User: The target is bacterial methionine--tRNA ligase.

Target sequence: MKEQITYDIFDKVDIRVGTVISVKKNEKARKPSLVVEVDFGEEIGIKQSSAQITHYYNEENLKGKQVIGVCNFAEKNIAGVVSQVLILGSIDKEGKVILVHPSQKSENGLPIA

Starting nanobody, numbered sequentially: EVKLVESGGGLVQPGGSLRLSCAASGFGISLFENGWYRQTPGKQRDLVADIAPDESTGYGDSVKGRFTISRDNTKNTVYLQMNSLKPEDTAVYYCAAFNVLFEDFSYWGQGTQVTVSS

Modelled complex:
Amino acid sequence: MKEQITYDIFDKVDIRVGTVISVKKNEKARKPSLVVEVDFGEEIGIKQSSAQITHYYNEENLKGKQVIGVCNFAEKNIAGVVSQVLILGSIDKEGKVILVHPSQKSENGLPIA
Amino acid sequence: EVKLVESGGGLVQPGGSLRLSCAASGFGISLFENGWYRQTPGKQRDLVADIAPDESTGYGDSVKGRFTISRDNTKNTVYLQMNSLKPEDTAVYYCAAFNVLFEDFSYWGQGTQVTVSS
Repeated sequence: MKEQITYDIFDKVDIRVGTVISVKKNEKARKPSLVVEVDFGEEIGIKQSSAQITHYYNEENLKGKQVIGVCNFAEKNIAGVVSQVLILGSIDKEGKVILVHPSQKSENGLPIA
Repeated sequence: EVKLVESGGGLVQPGGSLRLSCAASGFGISLFENGWYRQTPGKQRDLVADIAPDESTGYGDSVKGRFTISRDNTKNTVYLQMNSLKPEDTAVYYCAAFNVLFEDFSYWGQGTQVTVSS
């Protein structure tokens, strides 16, 4: 288990619901990857992410799905500006990713608590 | 604090071997893509070897068959076994960790010098 945190640390992580509007293969990645564009509503806008999620996801079955993203990473940590948001998912021991979705349809840009 | 610390570099004769270690602290390496990169003066960092969470490996063309990447998740450490070293392998070697859900986000070590000369 990771170190204990206080609520103020959790509250600094800007976590939002968004809807995938575009999916394409990342032709520049060394490992099979998808580039997704996600609509996080008017305040945050459309953000993209590149992730190794090809075990279960492709250009056809992810578009229109809602995802959960961390929207407030500092840009200075990005070598090549491909990912603007971290899309949340579980990663098993075989490296297979299952993305986190809302259990019901939610409004884009709503915060996660 | 997130850190990657390389060790095991040094001076070695052509045909020799070295084993590099990269100890991670502040995060668990098993969920990251881990790799070794090398840099000569005036060049960008080139991929040497990488290992994914599923244990699949990749190698740069110039090191295939000579170098082996491995990972010990219980020690939170990545290794690079370098055999049959050549003068062309002389470089600063960097350990890196990349989040597979955020490919442009990475942690890097400070590097360790490897020098192959007679």

All structures and binding outcomes here are predicted from modeled complexes rather than measured.

What do the binder edits p.Glu33Lys, p.Val100Met and p.Leu101Asn do?

Advisor: This candidate ranks far lower, so the starting nanobody remains the parent sequence. Originally, Glu33 in CDR1 hydrogen-bonds to target Gln52, while Val100 and Leu101 in CDR3 rest against target Ile91. The edited binder cannot be placed reliably, so there are no new contacts to explain the drop.

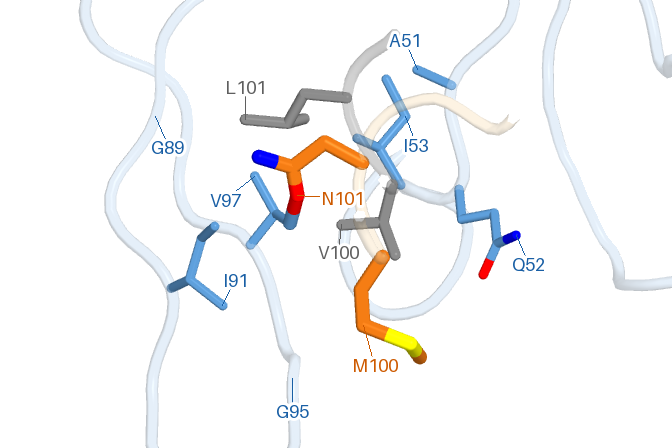
Edits p.Leu101Asn and p.Val100Met near target Gln52, Ile91 and Val97, with old side chains gray, new ones orange and target residues blue. These views use one predicted model apiece and draw its polar contacts as dashes; the text goes by what most predictions agree on, which may be fewer bonds.

User: What about p.Ala52Tyr with p.Val100Ile?

Advisor: The pair outperforms in silico and is carried forward. In CDR2, Tyr52 reaches target Lys31, where alanine has no steady contact, although binder Asp50 loses its salt bridge to that lysine. Ile100 keeps valine's contacts with target Gln52 and Ile91. Either larger side chain may bury more surface.

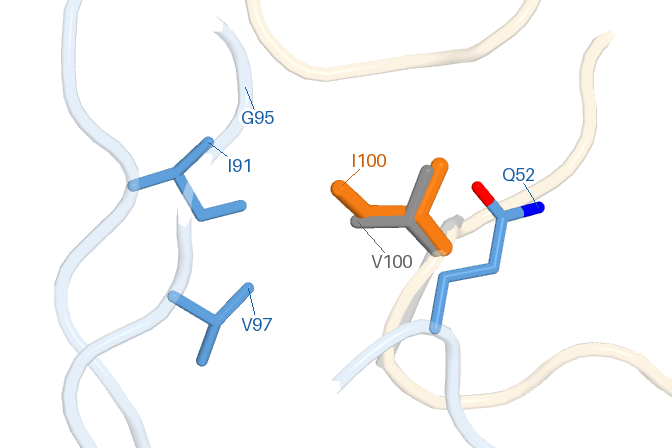
Edit p.Val100Ile near target Gln52 and Ile91.

User: And p.Ile100Val, p.Glu103Pro and p.Asp104Gly?

Advisor: The predicted effect is negative, and the parent sequence stays. Val100 keeps the same partners, but Pro103 loses glutamate's hydrogen bonds to target Ser33, Ser50 and Gln52. Gly104 gives up bonds to the target backbone at Ala79, Val82 and Ser83. This candidate cannot separate those losses.

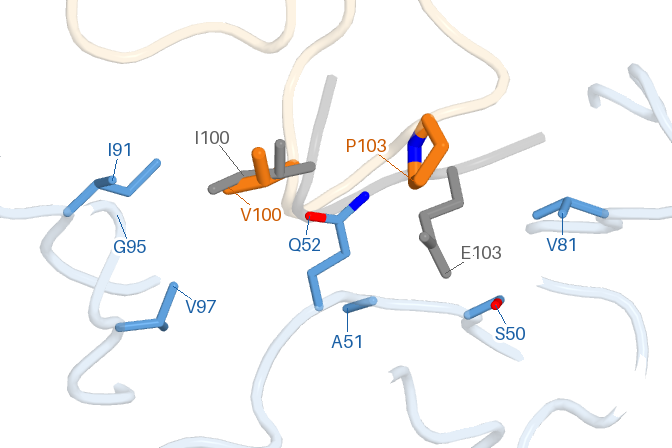
Edits p.Glu103Pro and p.Ile100Val near target Ser50, Gln52 and Ile91.

User: How do p.Phe102Tyr and p.Glu103Trp fare?

Advisor: They rank lower and are dropped. Tyr102 retains phenylalanine's contacts and adds hydrogen bonds to the target backbone at Ala74 and Ser83. Trp103, however, trades glutamate's polar network for contact with target Ile78, which plausibly outweighs that gain.

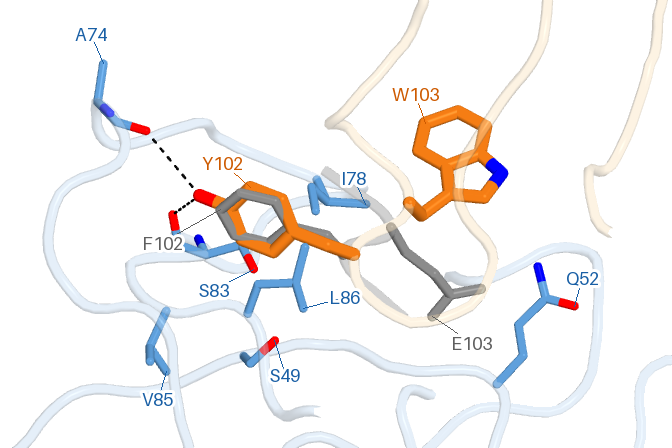
Edits p.Phe102Tyr and p.Glu103Trp near target Ala74, Ile78 and Ser83.

User: What happens with p.Phe98His, p.Asn99Val and p.Tyr107Leu?

Advisor: The candidate underperforms in silico and is set aside. In the parent sequence, Phe98 lies against target Arg30, while Asn99 and Tyr107 graze target Leu86 and Asn77, respectively. None of the replacements holds a steady contact, so these flanking CDR3 positions may contribute surface or support the loop's shape.

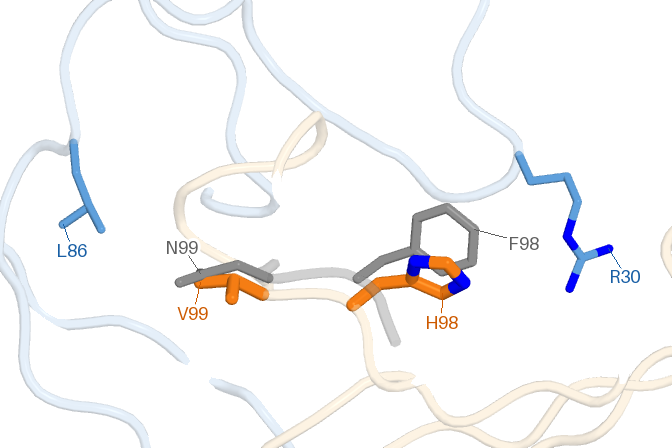
Edits p.Phe98His and p.Asn99Val near target Arg30 and Leu86.

User: What about p.Leu31Ile, p.Phe102Met and p.Phe105Leu?

Advisor: Together they are expected to enhance affinity, and all join the parent sequence. Ile31 meets target Ile91, as leucine does. Met102 keeps target Phe73, Ser83, Val85 and Leu86 and adds Gln84, while position 105 shifts from target Asn77 to Phe73. Flexible aliphatic chains may fit this largely nonpolar patch better than rings, though no single edit can take the credit.

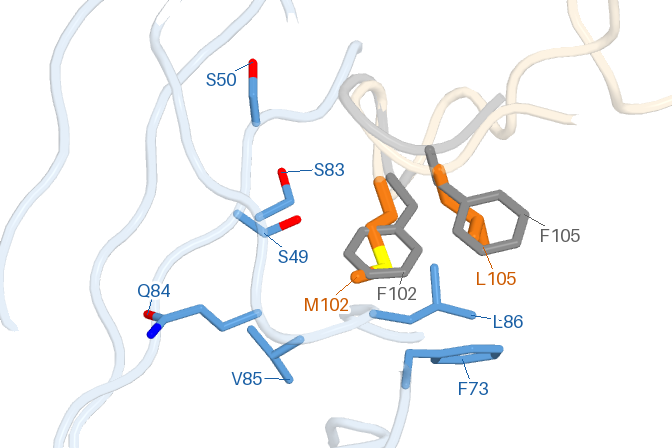
Edits p.Phe102Met and p.Phe105Leu near target Phe73, Gln84 and Leu86.

User: And p.Pro53Ile alone?

Advisor: It ranks higher and is kept. Proline at this CDR2 position only skims target Lys93 and Gly95, whereas isoleucine settles against both and Ile91. Binder Tyr52 gains a hydrogen bond to target Gln52, and binder Asp54 a backbone bond to target Lys93. Added nonpolar contact and a freer backbone could both help.

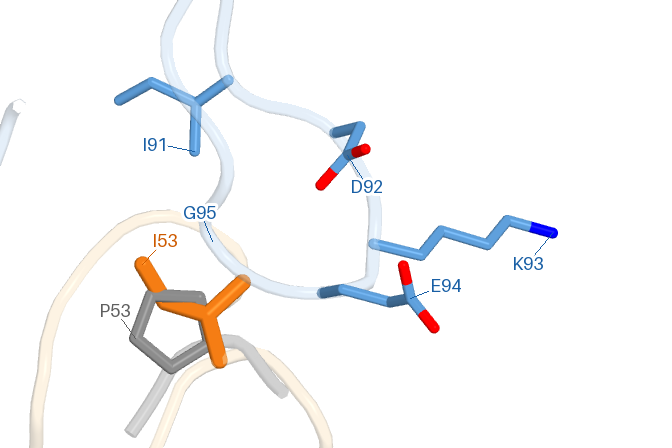
Edit p.Pro53Ile near target Ile91, Lys93 and Gly95.

User: What do p.Glu33Asn and p.Gly58Tyr do?

Advisor: The predicted effect is about neutral, so the parent sequence stands. Position 33 exchanges a salt bridge with target Arg30 for a hydrogen bond to target Gln52, and Tyr58 in CDR2 adds a faint contact with Arg30. The bonds just gained by binder Tyr52 and Asp54 disappear, so gains and losses may cancel.

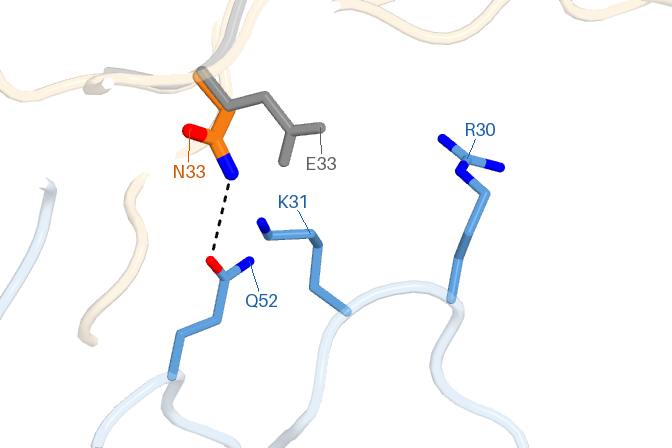
Edit p.Glu33Asn near target Arg30, Lys31 and Gln52.

User: How about p.Tyr52Ser, p.Asp54Glu and p.Asp104Ala?

Advisor: This set is expected to reduce affinity and is not kept. Ser52 loses tyrosine's bond to target Gln52 and most of its contact with Lys31, while Glu54 behaves like aspartate. Ala104 swaps hydrogen bonds to target Ser83 for contact with Lys76 and Ile78. Losing the ring is one plausible cost.

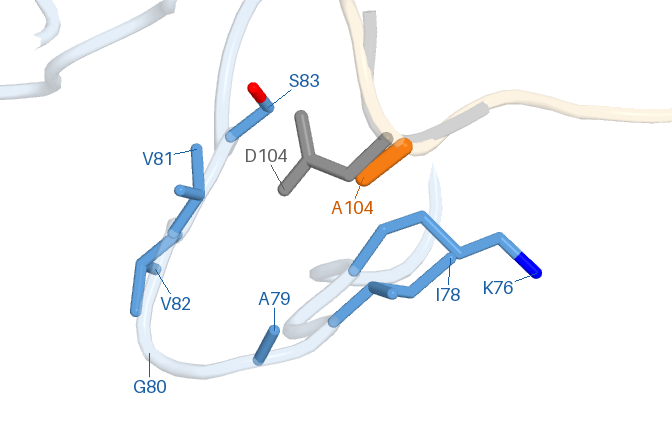
Edit p.Asp104Ala near target Lys76, Ile78 and Ser83.

User: And p.Leu101Gln, p.Asp104Val and p.Leu105Asn?

Advisor: They underperform by a wide margin in silico and are discarded. Gln101 bonds to the backbone of target Ile87 but loses Val97, and Asn105 leaves target Phe73. Val104 touches target Ser83 without aspartate's hydrogen bonds. Polar amides probably suit the leucines' nonpolar surroundings poorly.

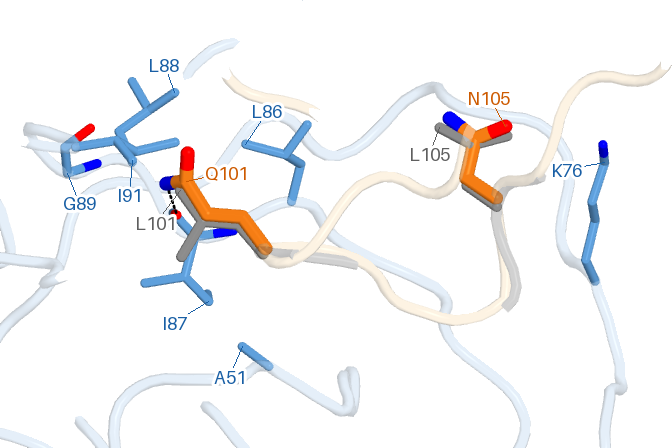
Edits p.Leu101Gln and p.Leu105Asn near target Lys76, Ile87 and Ile91.

User: What if p.Glu33Asn and p.Gly58Tyr come with p.Asp104Gly?

Advisor: This candidate ranks higher and becomes the parent sequence. Asn33 again bonds to target Gln52, and Tyr58 now rests against target Arg30. Gly104 surrenders aspartate's bonds to target Ser83, which instead forms a backbone-mediated hydrogen bond with binder Glu103. Since the other two edits are about neutral by themselves, glycine appears decisive in this setting, perhaps by letting CDR3 relax.

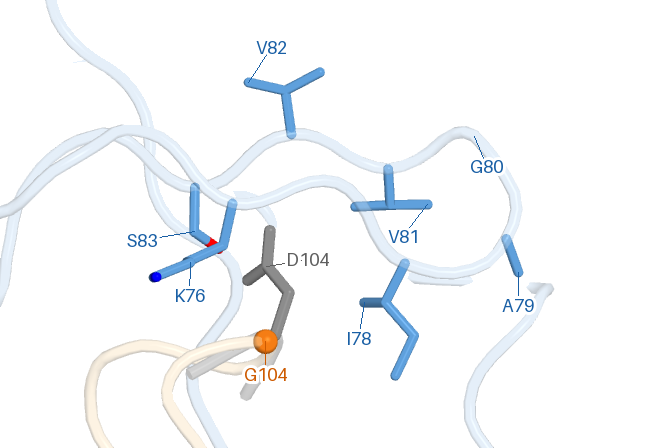
Edit p.Asp104Gly near target Lys76, Ile78 and Ser83.

User: What about p.Tyr52Phe and p.Tyr58Trp?

Advisor: The ranking is essentially unchanged, and neither is adopted. Phe52 stays against target Lys31 but loses the hydrogen bond to target Arg30, which Trp58 only brushes. This suggests that the ring at position 52 matters more than its hydroxyl.

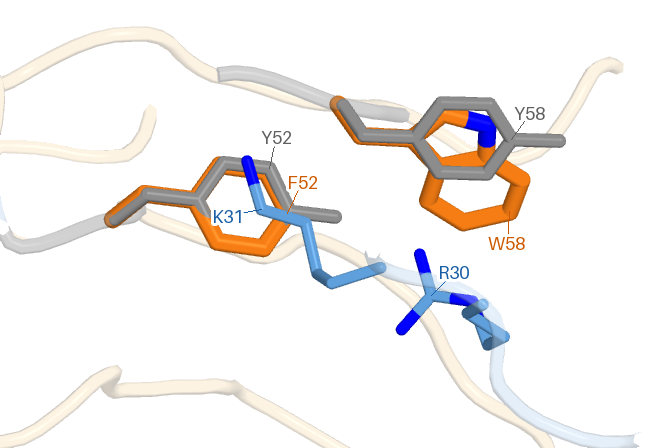
Edits p.Tyr52Phe and p.Tyr58Trp near target Arg30 and Lys31.

User: What does p.Glu103Pro do by itself?

Advisor: Its predicted effect is negative, so glutamate stays. Proline has neither a carboxylate to accept hydrogen bonds from target Ser33, Ser50 and Gln52 nor a backbone NH to donate one, and the backbone pairing with Ser50 disappears. Nearby contacts also shift, but losing this polar anchor is the likeliest cause.

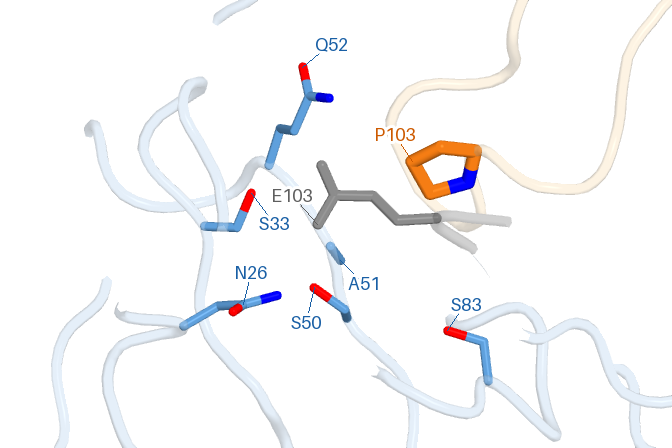
Edit p.Glu103Pro near target Ser33, Ser50 and Gln52.

User: How do p.Leu101Phe, p.Met102Gly and p.Leu105Phe fare?

Advisor: They rank far lower, leaving the parent sequence intact. Phe101 loses leucine's contacts with target Leu86 and Leu88, and Gly102 has no side chain to fill methionine's place among target Phe73, Val85 and Leu86. Phe105 reaches more of the target than leucine, apparently without compensating.

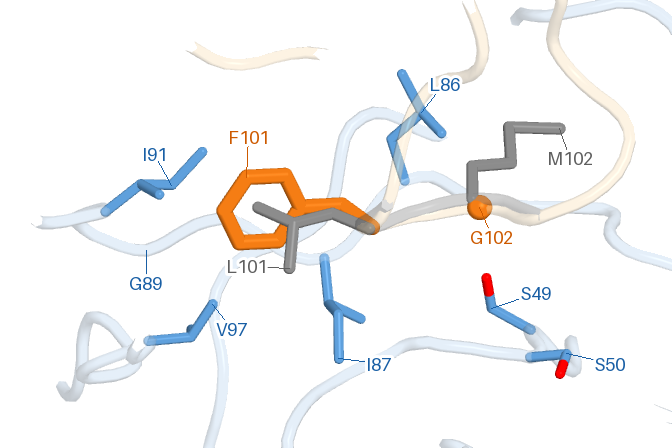
Edits p.Leu101Phe and p.Met102Gly near target Ser49, Leu86 and Ile91.

User: And p.Asn33His, p.Tyr52Phe and p.Leu101Thr?

Advisor: The combination underperforms in silico and is dropped. His33 loses the bond to target Gln52, and Phe52 the bond to target Arg30. Thr101 bonds to the backbone of target Ile87 but relinquishes Leu86, Leu88, Gly89 and Ile91. Because Phe52 also appears in a neutral candidate, the other edits are likelier causes.

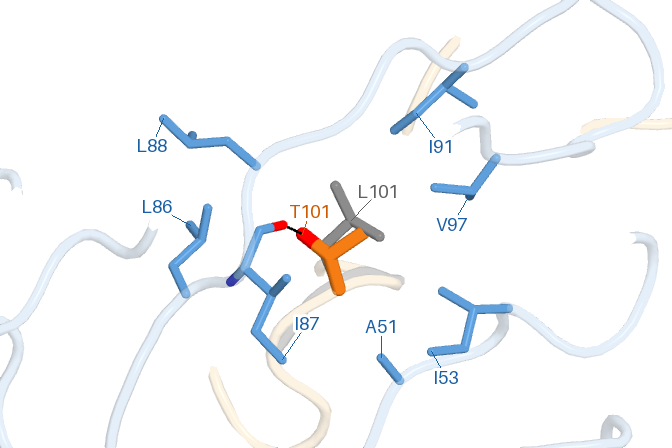
Edit p.Leu101Thr near target Leu86, Ile87 and Val97.

User: What about p.Asn99Asp, p.Ile100Leu and p.Leu105Ile?

Advisor: These are expected to reduce affinity, and none is retained. Asp99 still grazes target Leu86, and Ile105 still meets target Phe73. Leu100 keeps the backbone bond with target Gln52 but loses Ile91, hinting that the beta branch of isoleucine or valine fits better. The new charge could also contribute.

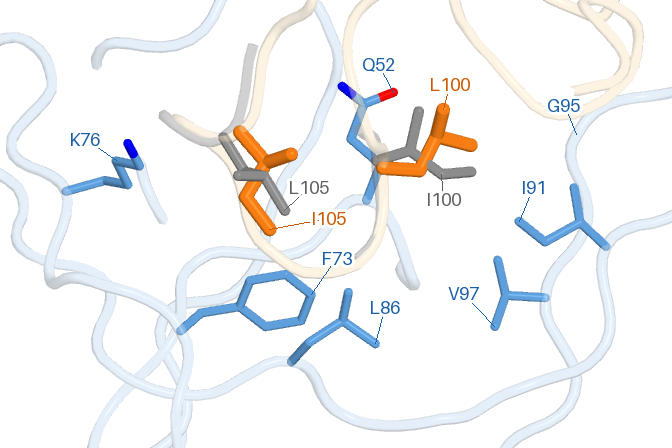
Edits p.Ile100Leu and p.Leu105Ile near target Gln52, Phe73 and Ile91.

User: What happens with p.Tyr58Gln, p.Met102Asn and p.Gly104Tyr?

Advisor: The candidate ranks lower, so the parent sequence holds. Gln58 keeps little contact with target Arg30. Asn102 hydrogen-bonds to target Gln84 and Val85 but leaves Phe73. Tyr104 gains contacts including target Ile78 and Val81, while binder Glu103 loses its bond to target Ser83. The additions seem unable to replace the lost packing and flexibility.

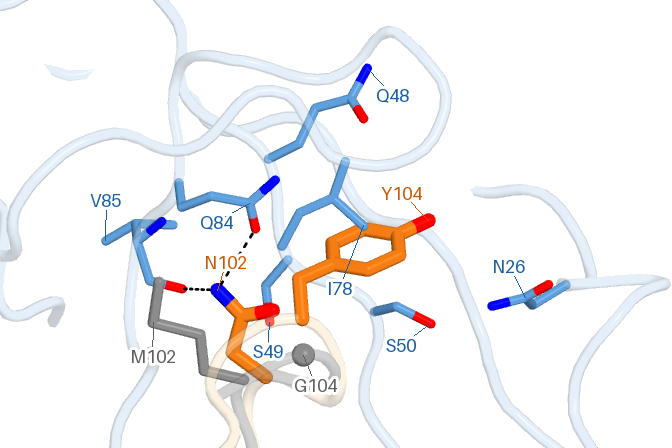
Edits p.Met102Asn and p.Gly104Tyr near target Ile78, Gln84 and Val85.

User: How about p.Ile31Leu, p.Glu103Arg and p.Gly104Leu?

Advisor: The predicted effect is strongly negative, and the edits are discarded. Leu31 still meets target Ile91, and Leu104 adds contact around target Val81. Arg103 preserves the backbone pairing with target Ser50 but loses glutamate's side-chain bonds, suggesting that a long, positive donor is mismatched to this site.

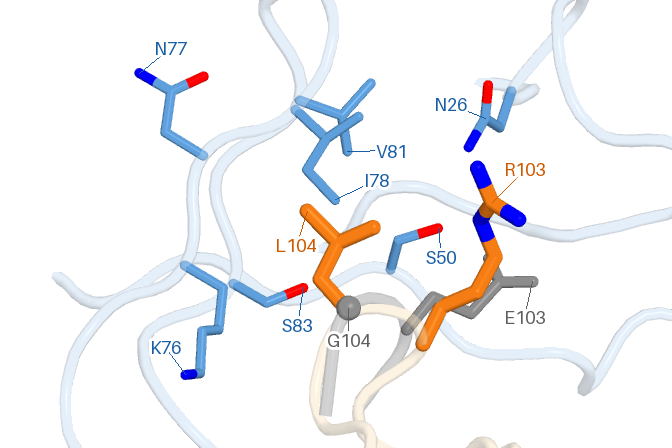
Edits p.Glu103Arg and p.Gly104Leu near target Ser50, Lys76 and Val81.

User: And p.Ile53Phe with p.Glu103Gly?

Advisor: This pair ranks far lower and is not adopted. Phe53 spreads beyond isoleucine's contacts, along the target from Ile91 to Gly95. Gly103 keeps the backbone bonds but loses the side-chain bonds to target Ser33, Ser50 and Gln52. That again points to the carboxylate, although the bulky ring may share responsibility.

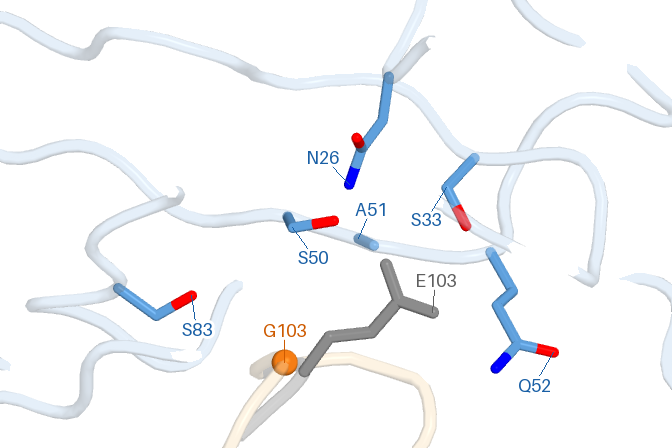
Edit p.Glu103Gly near target Ser33, Ser50 and Gln52.

User: Which design is best overall, and what does this target want?

Advisor: The best carries p.Leu31Ile, p.Glu33Asn, p.Ala52Tyr, p.Pro53Ile, p.Gly58Tyr, p.Val100Ile, p.Phe102Met, p.Asp104Gly and p.Phe105Leu. It ranks far higher than the start, with a confidently predicted interface.

Final sequence: EVKLVESGGGLVQPGGSLRLSCAASGFGISIFNNGWYRQTPGKQRDLVADIYIDESTYYGDSVKGRFTISRDNTKNTVYLQMNSLKPEDTAVYYCAAFNILMEGLSYWGQGTQVTVSS

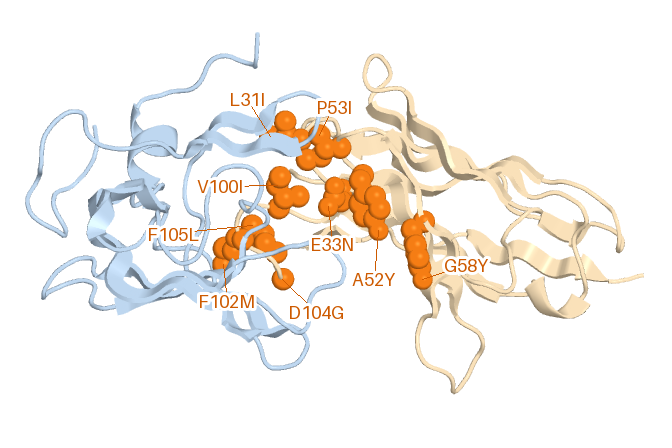
The final complex, with the target pale blue, the binder pale orange and side chains that differ from the start as orange spheres.

The predictions favor a CDR3 with a polar anchor among nonpolar side chains. Binder Glu103 bonds to target Ser33, Ser50 and Gln52, and every candidate replacing it ranks lower. Beside it, they favor beta-branched Ile100 against target Gln52 and Ile91, Leu101 against target Leu86, Ile91 and Val97, Met102 and Leu105 around target Phe73, and flexible Gly104.

Outside CDR3, they favor binder Ile31 and Ile53 against target Ile91, Asn33 bonding to target Gln52, and aromatic rings at binder positions 52 and 58 beside target Lys31 and Arg30. They disfavor polar replacements at binder positions 101, 102 and 105, removing the side chain at 102, and losing the rings at 52 or 98. Most of these preferences come from combined edits, so the clearest cases are Glu103, Ile53 and, alongside Asn33 and Tyr58, Gly104.